Scientist: The target is a sigma-70 family RNA polymerase sigma factor from Actinomycetes.

Target sequence: MESPDELTRLALAARDGRDPWAVEDFVRAVQGDVWRLCAHLGDADRADDLAQDCFVRVLRSLRSFRGDAPVRPWLFTIVRRVVADDIRARQRRRREPVAPAAAV

Starting nanobody: QVQLQESGGGLVQPGGSLRLSCAASGRTFGTLATGWFRQAPGKGREFVASINIVEDTIDYTDSVKGRFTISRDNAKNTMYLQMNNLKPEDTATYYCARIGGTTDLRPEENYPHWGQGTQVTVSS

This is the structural model for those sequences.
Amino acid sequence: MESPDELTRLALAARDGRDPWAVEDFVRAVQGDVWRLCAHLGDADRADDLAQDCFVRVLRSLRSFRGDAPVRPWLFTIVRRVVADDIRARQRRRREPVAPAAAV
Amino acid sequence: QVQLQESGGGLVQPGGSLRLSCAASGRTFGTLATGWFRQAPGKGREFVASINIVEDTIDYTDSVKGRFTISRDNAKNTMYLQMNNLKPEDTATYYCARIGGTTDLRPEENYPHWGQGTQVTVSS
């Protein structure tokens, strides 16, 4: 408890929103692992887009991060969900190739 | 890690229009808000507009509302500032900056990443 790991401390500082360098340092610390997990679970061609979607979700979700456990498992749960949702959406489009022209 | 490059500045008559671009390269997927700032000679740098894809919000300083429009491309690597009905008071160097997106976007000191700036001059 008294010394949460550096990454968890950065996530709590980023949640507070007072220090933009905490957000920068948090992202820098995890972006490589997030990208690699996106490439592994999805594919390399989509990894940049998936990683961006992950960070949108992660930064939106920081308010619900409680800080009573390490942040890395919490982060990777979000990543796995984002990638799984993308895979399911892509599989539906391949089986039911409905053109989304009206959605542009 | 992220590099920003502004373009689209120039000389224009009052009432004219310019479109500024802010191209981002490098590790861009963790910088989810963009701010535009400007600095007239002899003055401090002031907030102009911001777009934040974390919060899905757009903000403008009062003096540009209705004249300037901030937007982004679908690839999210280039942000734009469309400037219409330009006035001499808009003459400045315009800078884009990017940040993670969870903090106040108006204070320039909150931004870790900045472009080099592009000059906009509005005169006859």

Colleague: All structures and binding outcomes here are computed predictions, not laboratory measurements.

Scientist: What happens when the nanobody takes Val54 to Ile in CDR2 and Pro112 to Asp in CDR3?

Colleague: The pair is expected to reduce affinity sharply. In the starting design, our baseline, Val54 rests against target Leu59 and Arg60, with a backbone hydrogen bond to the latter, while Pro112 meets target Trp21. The variant has no reliable placement. A carboxylate may suit that aromatic ring poorly, but either swap could be responsible.

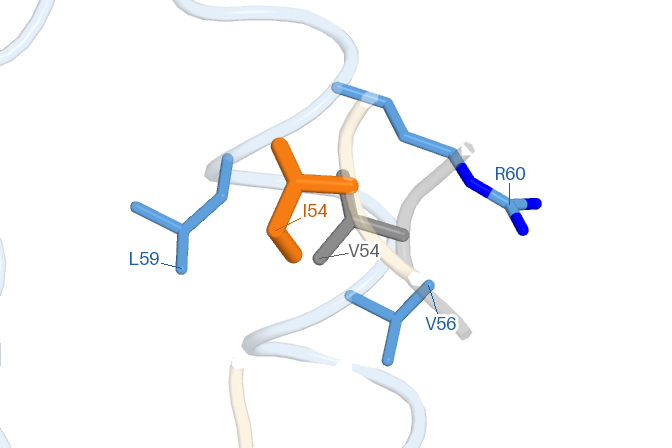
Val54 to Ile near target Val56, Leu59 and Arg60, with the old side chain gray, the new one orange and target residues blue. Here and below, any dashes link polar atoms that lie close in one sampled model; the text goes by what most predictions agree on, which may be fewer bonds.

Scientist: And Arg27 to Gln in CDR1, with Pro112 to Leu?

Colleague: This too is expected to reduce affinity greatly. Arg27 normally lies against target Gln31, but the variant's position is uncertain. Leucine keeps position 112 nonpolar, so proline's shape or rigidity may matter beside target Trp21.

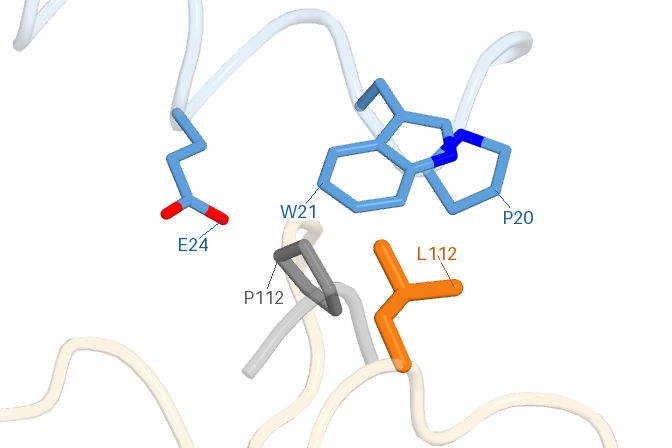
Pro112 to Leu near target Pro20, Trp21 and Glu24.

Scientist: What about Gly30 to Asp in CDR1, with Val54 to Thr?

Colleague: A large reduction in affinity is expected, with no dependable binding geometry. Gly30 grazes target Val27 and Phe55, and Val54 contacts target Leu59, so both swaps plausibly put polar groups against hydrophobic surface.

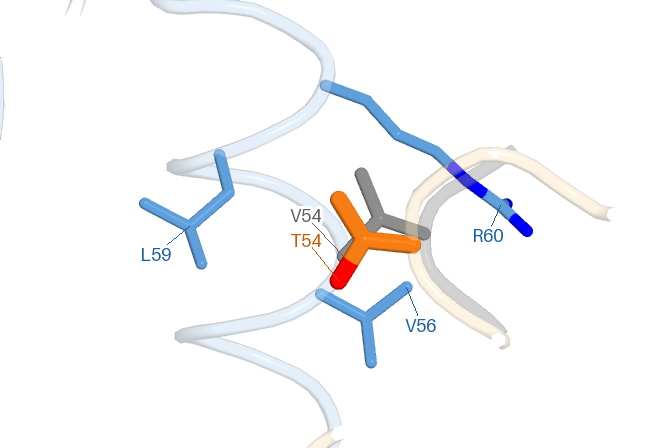
Val54 to Thr near target Val56, Leu59 and Arg60.

Scientist: Within CDR3, how about Thr102 to Leu and Thr103 to Arg?

Colleague: They are expected to reduce affinity. Leu102 firms up a faint contact with target Val23, and Arg103 trades target Gly17 and Pro20 for Trp21 and a salt bridge to Glu24. However, the nanobody shifts, parting Arg27, Leu32 and Pro112 from target Gln31, Val56 and Trp21, respectively. Those losses may outweigh the gains.

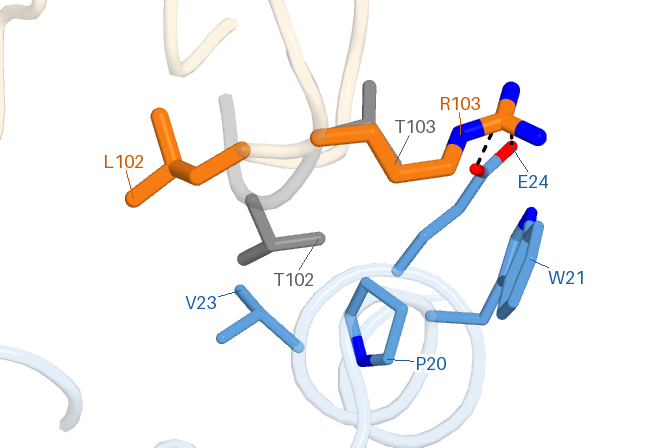
Thr102 to Leu and Thr103 to Arg near target Trp21, Val23 and Glu24, with the old binder overlaid on the new pose.

Scientist: And Thr103 to Ile with Asn110 to Asp, in the same loop?

Colleague: That round is expected to reduce affinity as well. Ile103 gives up threonine's contacts with target Gly17 and Pro20, while Asp110 stays against Pro20 as asparagine does. The lost packing or the added charge could explain it.

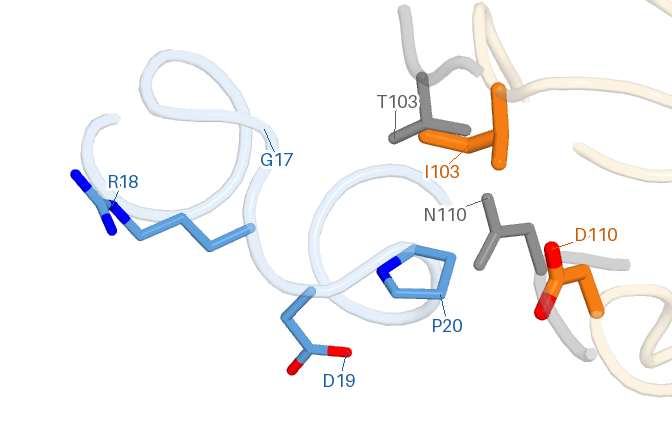
Thr103 to Ile and Asn110 to Asp near target Gly17 through Pro20.

Scientist: How do Val54 to Gln and Asn110 to Thr fare?

Colleague: They are expected to reduce affinity markedly. The original residues meet two separate target patches, Leu59 and Arg60 in a helix and Pro20 in a loop. Altering both may leave too little support, though the new contacts cannot be assigned.

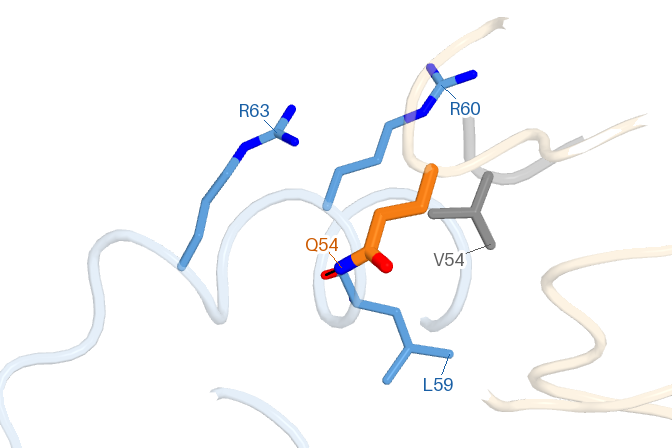
Val54 to Gln near target Leu59, Arg60 and Arg63.

Scientist: What of Thr34 to Met in CDR1, with Pro112 to Asp?

Colleague: Much lower affinity is expected, and the placement is unresolved. Thr34 has no lasting target contact, which casts suspicion on replacing the proline against target Trp21, although methionine could disturb the nanobody itself.

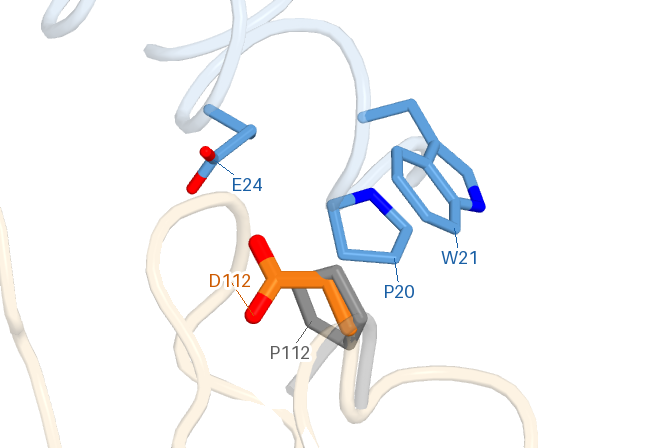
Pro112 to Asp near target Pro20, Trp21 and Glu24, overlaid on the earlier pose.

Scientist: What about Gly30 to Thr in CDR1 and Gly100 to Ser in CDR3?

Colleague: Together they are expected to enhance affinity, and both enter the baseline. The glycines only skim the target. Thr30 now sits against target Val27 and Gln31, while Ser100 forms backbone and side-chain hydrogen bonds with target Glu24. Small side chains apparently fill spare room, even though His113 loses its hydrogen bond to that glutamate and Leu32 leaves target Leu59.

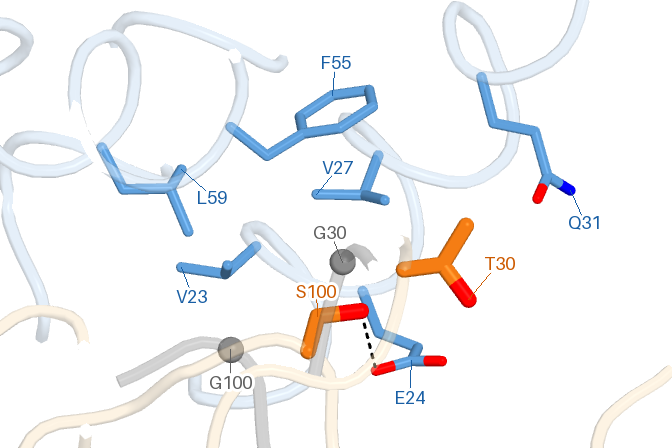
Gly30 to Thr and Gly100 to Ser near target Glu24, Val27 and Gln31.

Scientist: And Asn52 to Asp in CDR2, with His113 to Ser in CDR3?

Colleague: Enhanced affinity is expected, so both are kept. Neither position holds a steady target contact before or after, suggesting an indirect effect. The nanobody's Arg98 gains a salt bridge to target Glu24, which Pro112 now touches too. Leu32 regains target Leu59 while releasing Gln52 and Val56.

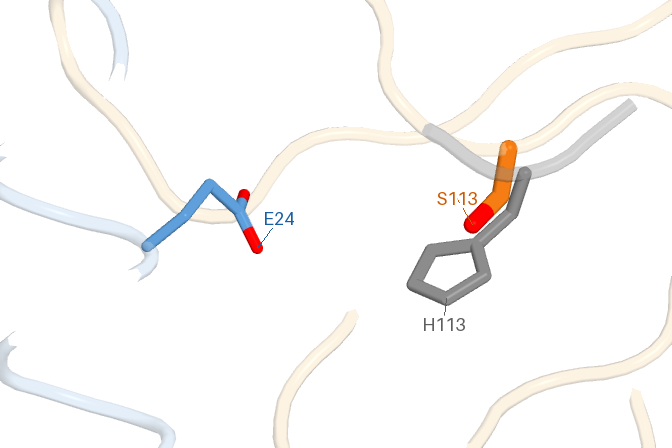
His113 to Ser near target Glu24.

Scientist: What follows from Val54 to Asp, with Gly101 to Phe in CDR3?

Colleague: These swaps are expected to reduce affinity severely, leaving no trustworthy arrangement. Gly101 only brushes target Val23 and Glu24, and a ring's effect there is unclear. Putting a charge where valine meets target Leu59 seems costly, even with target Arg60 nearby.

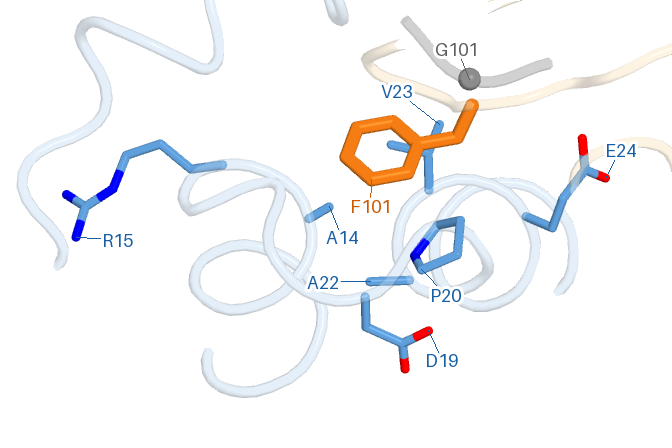
Gly101 to Phe near target Pro20, Val23 and Glu24, overlaid on the earlier pose.

Scientist: How about Glu55 to Met in CDR2 and Tyr111 to Trp in CDR3?

Colleague: This pair is expected to enhance affinity and joins the baseline. Met55 forfeits glutamate's salt bridge with target Arg63, and Trp111, like tyrosine, hardly reaches target Trp21. The nanobody's framework Arg72 gains a hydrogen bond to target Gln52, but contacts at the swapped positions don't explain the improvement.

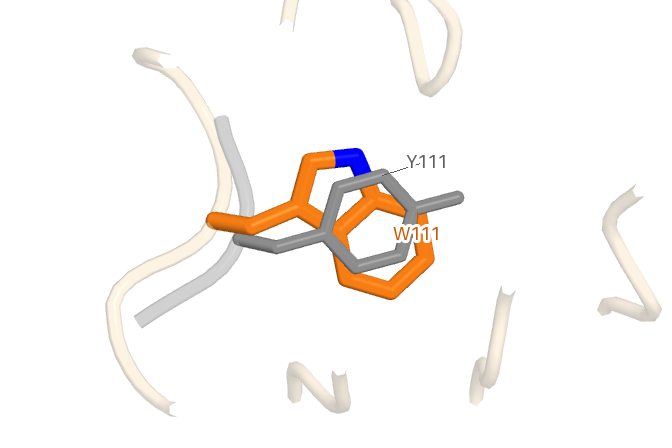
Tyr111 to Trp, with no target residue close enough to draw.

Scientist: And Ser100 to Asp with Gly101 to Asn?

Colleague: A steep reduction in affinity is expected. Ser100 hydrogen-bonds to target Glu24 and contacts Val27, with Gly101 just skirting that glutamate. The variant cannot be placed reliably, but repulsion between the two carboxylates is a reasonable suspect.

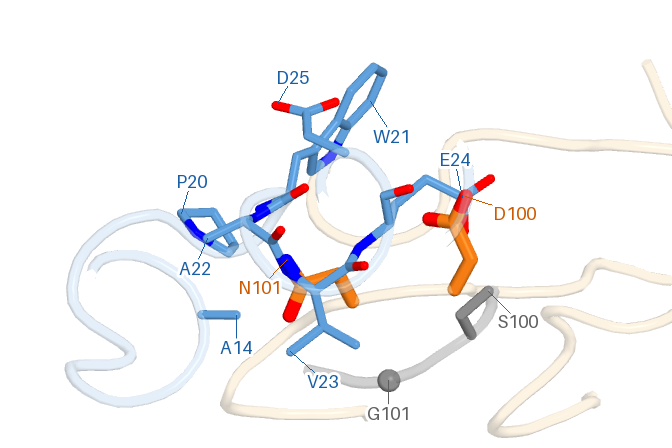
Ser100 to Asp and Gly101 to Asn near target Val23, Glu24 and Asp25, overlaid on the earlier pose.

Scientist: In CDR1, what do Arg27 to Gln and Thr30 to Tyr do?

Colleague: They are expected to reduce affinity substantially. Gln27 retains little of arginine's contact with target Gln31, and Tyr30 exchanges target Val27 for Phe55. Neighbouring Phe29 loses target Trp35, Ala51 and Gln52, suggesting that the bulky tyrosine dislodges it.

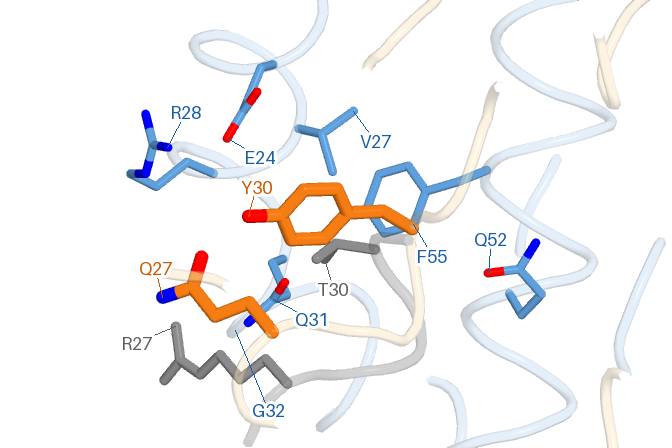
Arg27 to Gln and Thr30 to Tyr near target Val27, Gln31 and Phe55.

Scientist: What about Thr28 to Tyr in CDR1, with Gly101 to Tyr?

Colleague: Affinity is expected to stay about the same, so the baseline stands. Position 28 remains at the fringe of target Gln52. Tyr101 extends to target Val23 and Leu59, but Ile53 loses its backbone hydrogen bond to target Arg60, and Val54 leaves target Val56. A ring seems to fit at 101, with gains and losses perhaps cancelling.

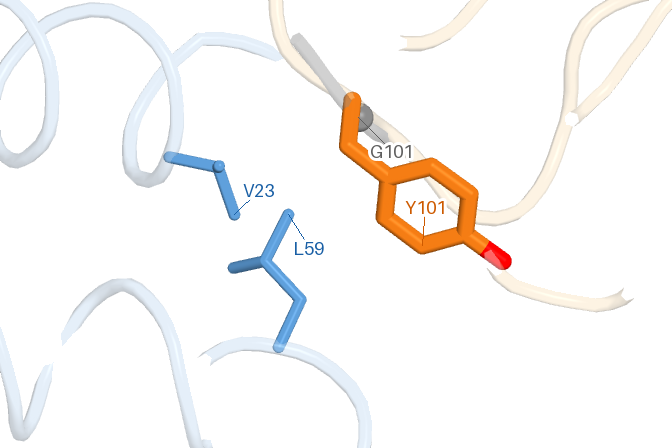
Gly101 to Tyr near target Val23 and Leu59.

Scientist: And Phe29 to Leu in CDR1, with Ile99 to Met in CDR3?

Colleague: That is expected to reduce affinity sharply. Phe29 nestles among target Gln31, Trp35, Asp48, Ala51, Gln52 and Phe55, whereas leucine keeps only Gln31. Met99 also loosens isoleucine's contact with target Glu24. The pocket probably needs a broad aromatic ring, though this round doesn't isolate that.

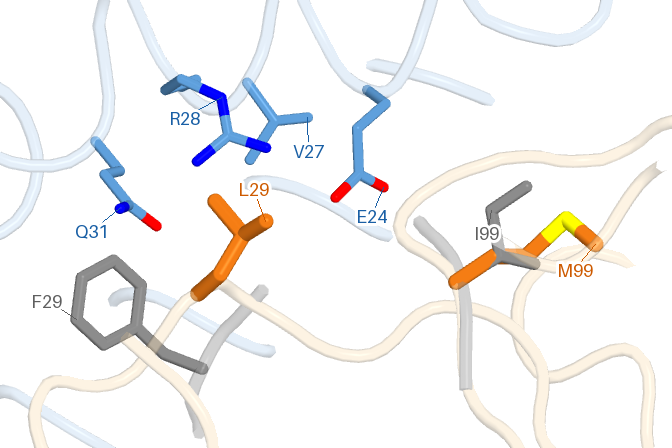
Phe29 to Leu and Ile99 to Met near target Glu24 and Gln31, with the old binder overlaid on the new pose.

Scientist: How does Thr31 to Ile in CDR1 fare with Asn110 to Asp?

Colleague: Greatly reduced affinity is expected, without a credible binding mode. Thr31 lightly touches target Gln52, and Asn110 lies against target Pro20. Asp110 keeps that contact in an earlier round, so losing threonine's hydroxyl may contribute, though the baseline differs.

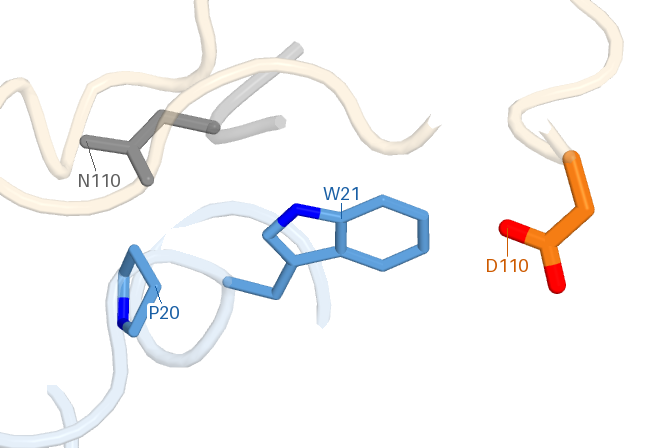
Asn110 to Asp near target Pro20 and Trp21, overlaid on the earlier pose.

Scientist: What about Arg27 to Asn and Leu32 to Phe, both in CDR1?

Colleague: The combination is expected to reduce affinity. Phe32 keeps target Phe55 and Leu59 and adds Gln52 and Val56. Yet the nanobody's Ile53 and Arg72 both lose target Gln52, and the shorter Asn27 scarcely reaches target Gln31. The larger ring may simply displace useful neighbours.

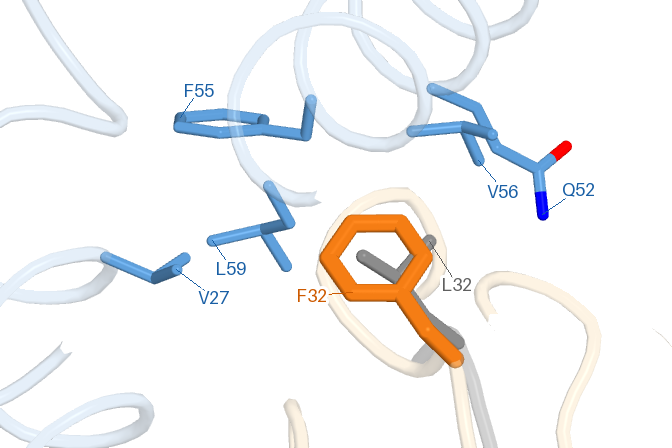
Leu32 to Phe near target Gln52, Phe55, Val56 and Leu59.

Scientist: And Val54 to Ile with Asn110 to Asp?

Colleague: They are expected to reduce affinity heavily, and the complex is poorly defined. Val54 fits against target Val56 and Leu59, where an extra carbon might strain its backbone hydrogen bond to target Arg60. Replacing asparagine with a charge beside target Pro20 may also hurt.

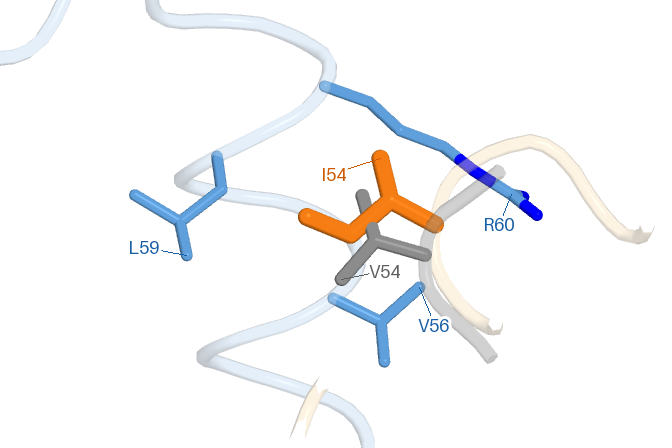
Val54 to Ile near target Val56, Leu59 and Arg60.

Scientist: Which design comes out best overall?

Colleague: The one carrying Gly30 to Thr, Asn52 to Asp, Glu55 to Met, Gly100 to Ser, Tyr111 to Trp and His113 to Ser. Together these are expected to enhance affinity greatly over the start, with a confidently predicted interface.

Final nanobody: QVQLQESGGGLVQPGGSLRLSCAASGRTFTTLATGWFRQAPGKGREFVASIDIVMDTIDYTDSVKGRFTISRDNAKNTMYLQMNNLKPEDTATYYCARISGTTDLRPEENWPSWGQGTQVTVSS

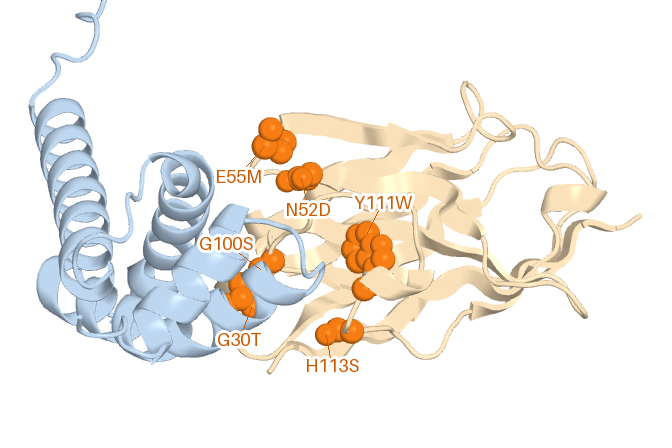
The final complex, with the target pale blue, the binder pale orange and side chains that differ from the start as orange spheres.

Scientist: So what does this target want from a binder?

Colleague: In CDR1, the predictions favor aromatic Phe29 in the pocket around target Trp35 and Phe55, supported by long Arg27, compact Thr30 and aliphatic Leu32. In CDR2, they favor hydrophobic Ile53 and Val54 along target Val56 and Leu59, with backbone hydrogen bonds to target Arg60. In CDR3, they favor positive Arg98 and hydroxyl-bearing Ser100 at target Glu24, neutral Asn110 at target Pro20, and Pro112 against target Trp21.

They disfavor acids at binder positions 30, 100 and 110, a large ring at 30, a smaller side chain at 29, and every replacement tried for Val54 or Pro112. Because the swaps come in pairs, these preferences are inferences. Overall, the predictions favor small additions that preserve existing anchors over bulky ones that gain contacts at their neighbours' expense.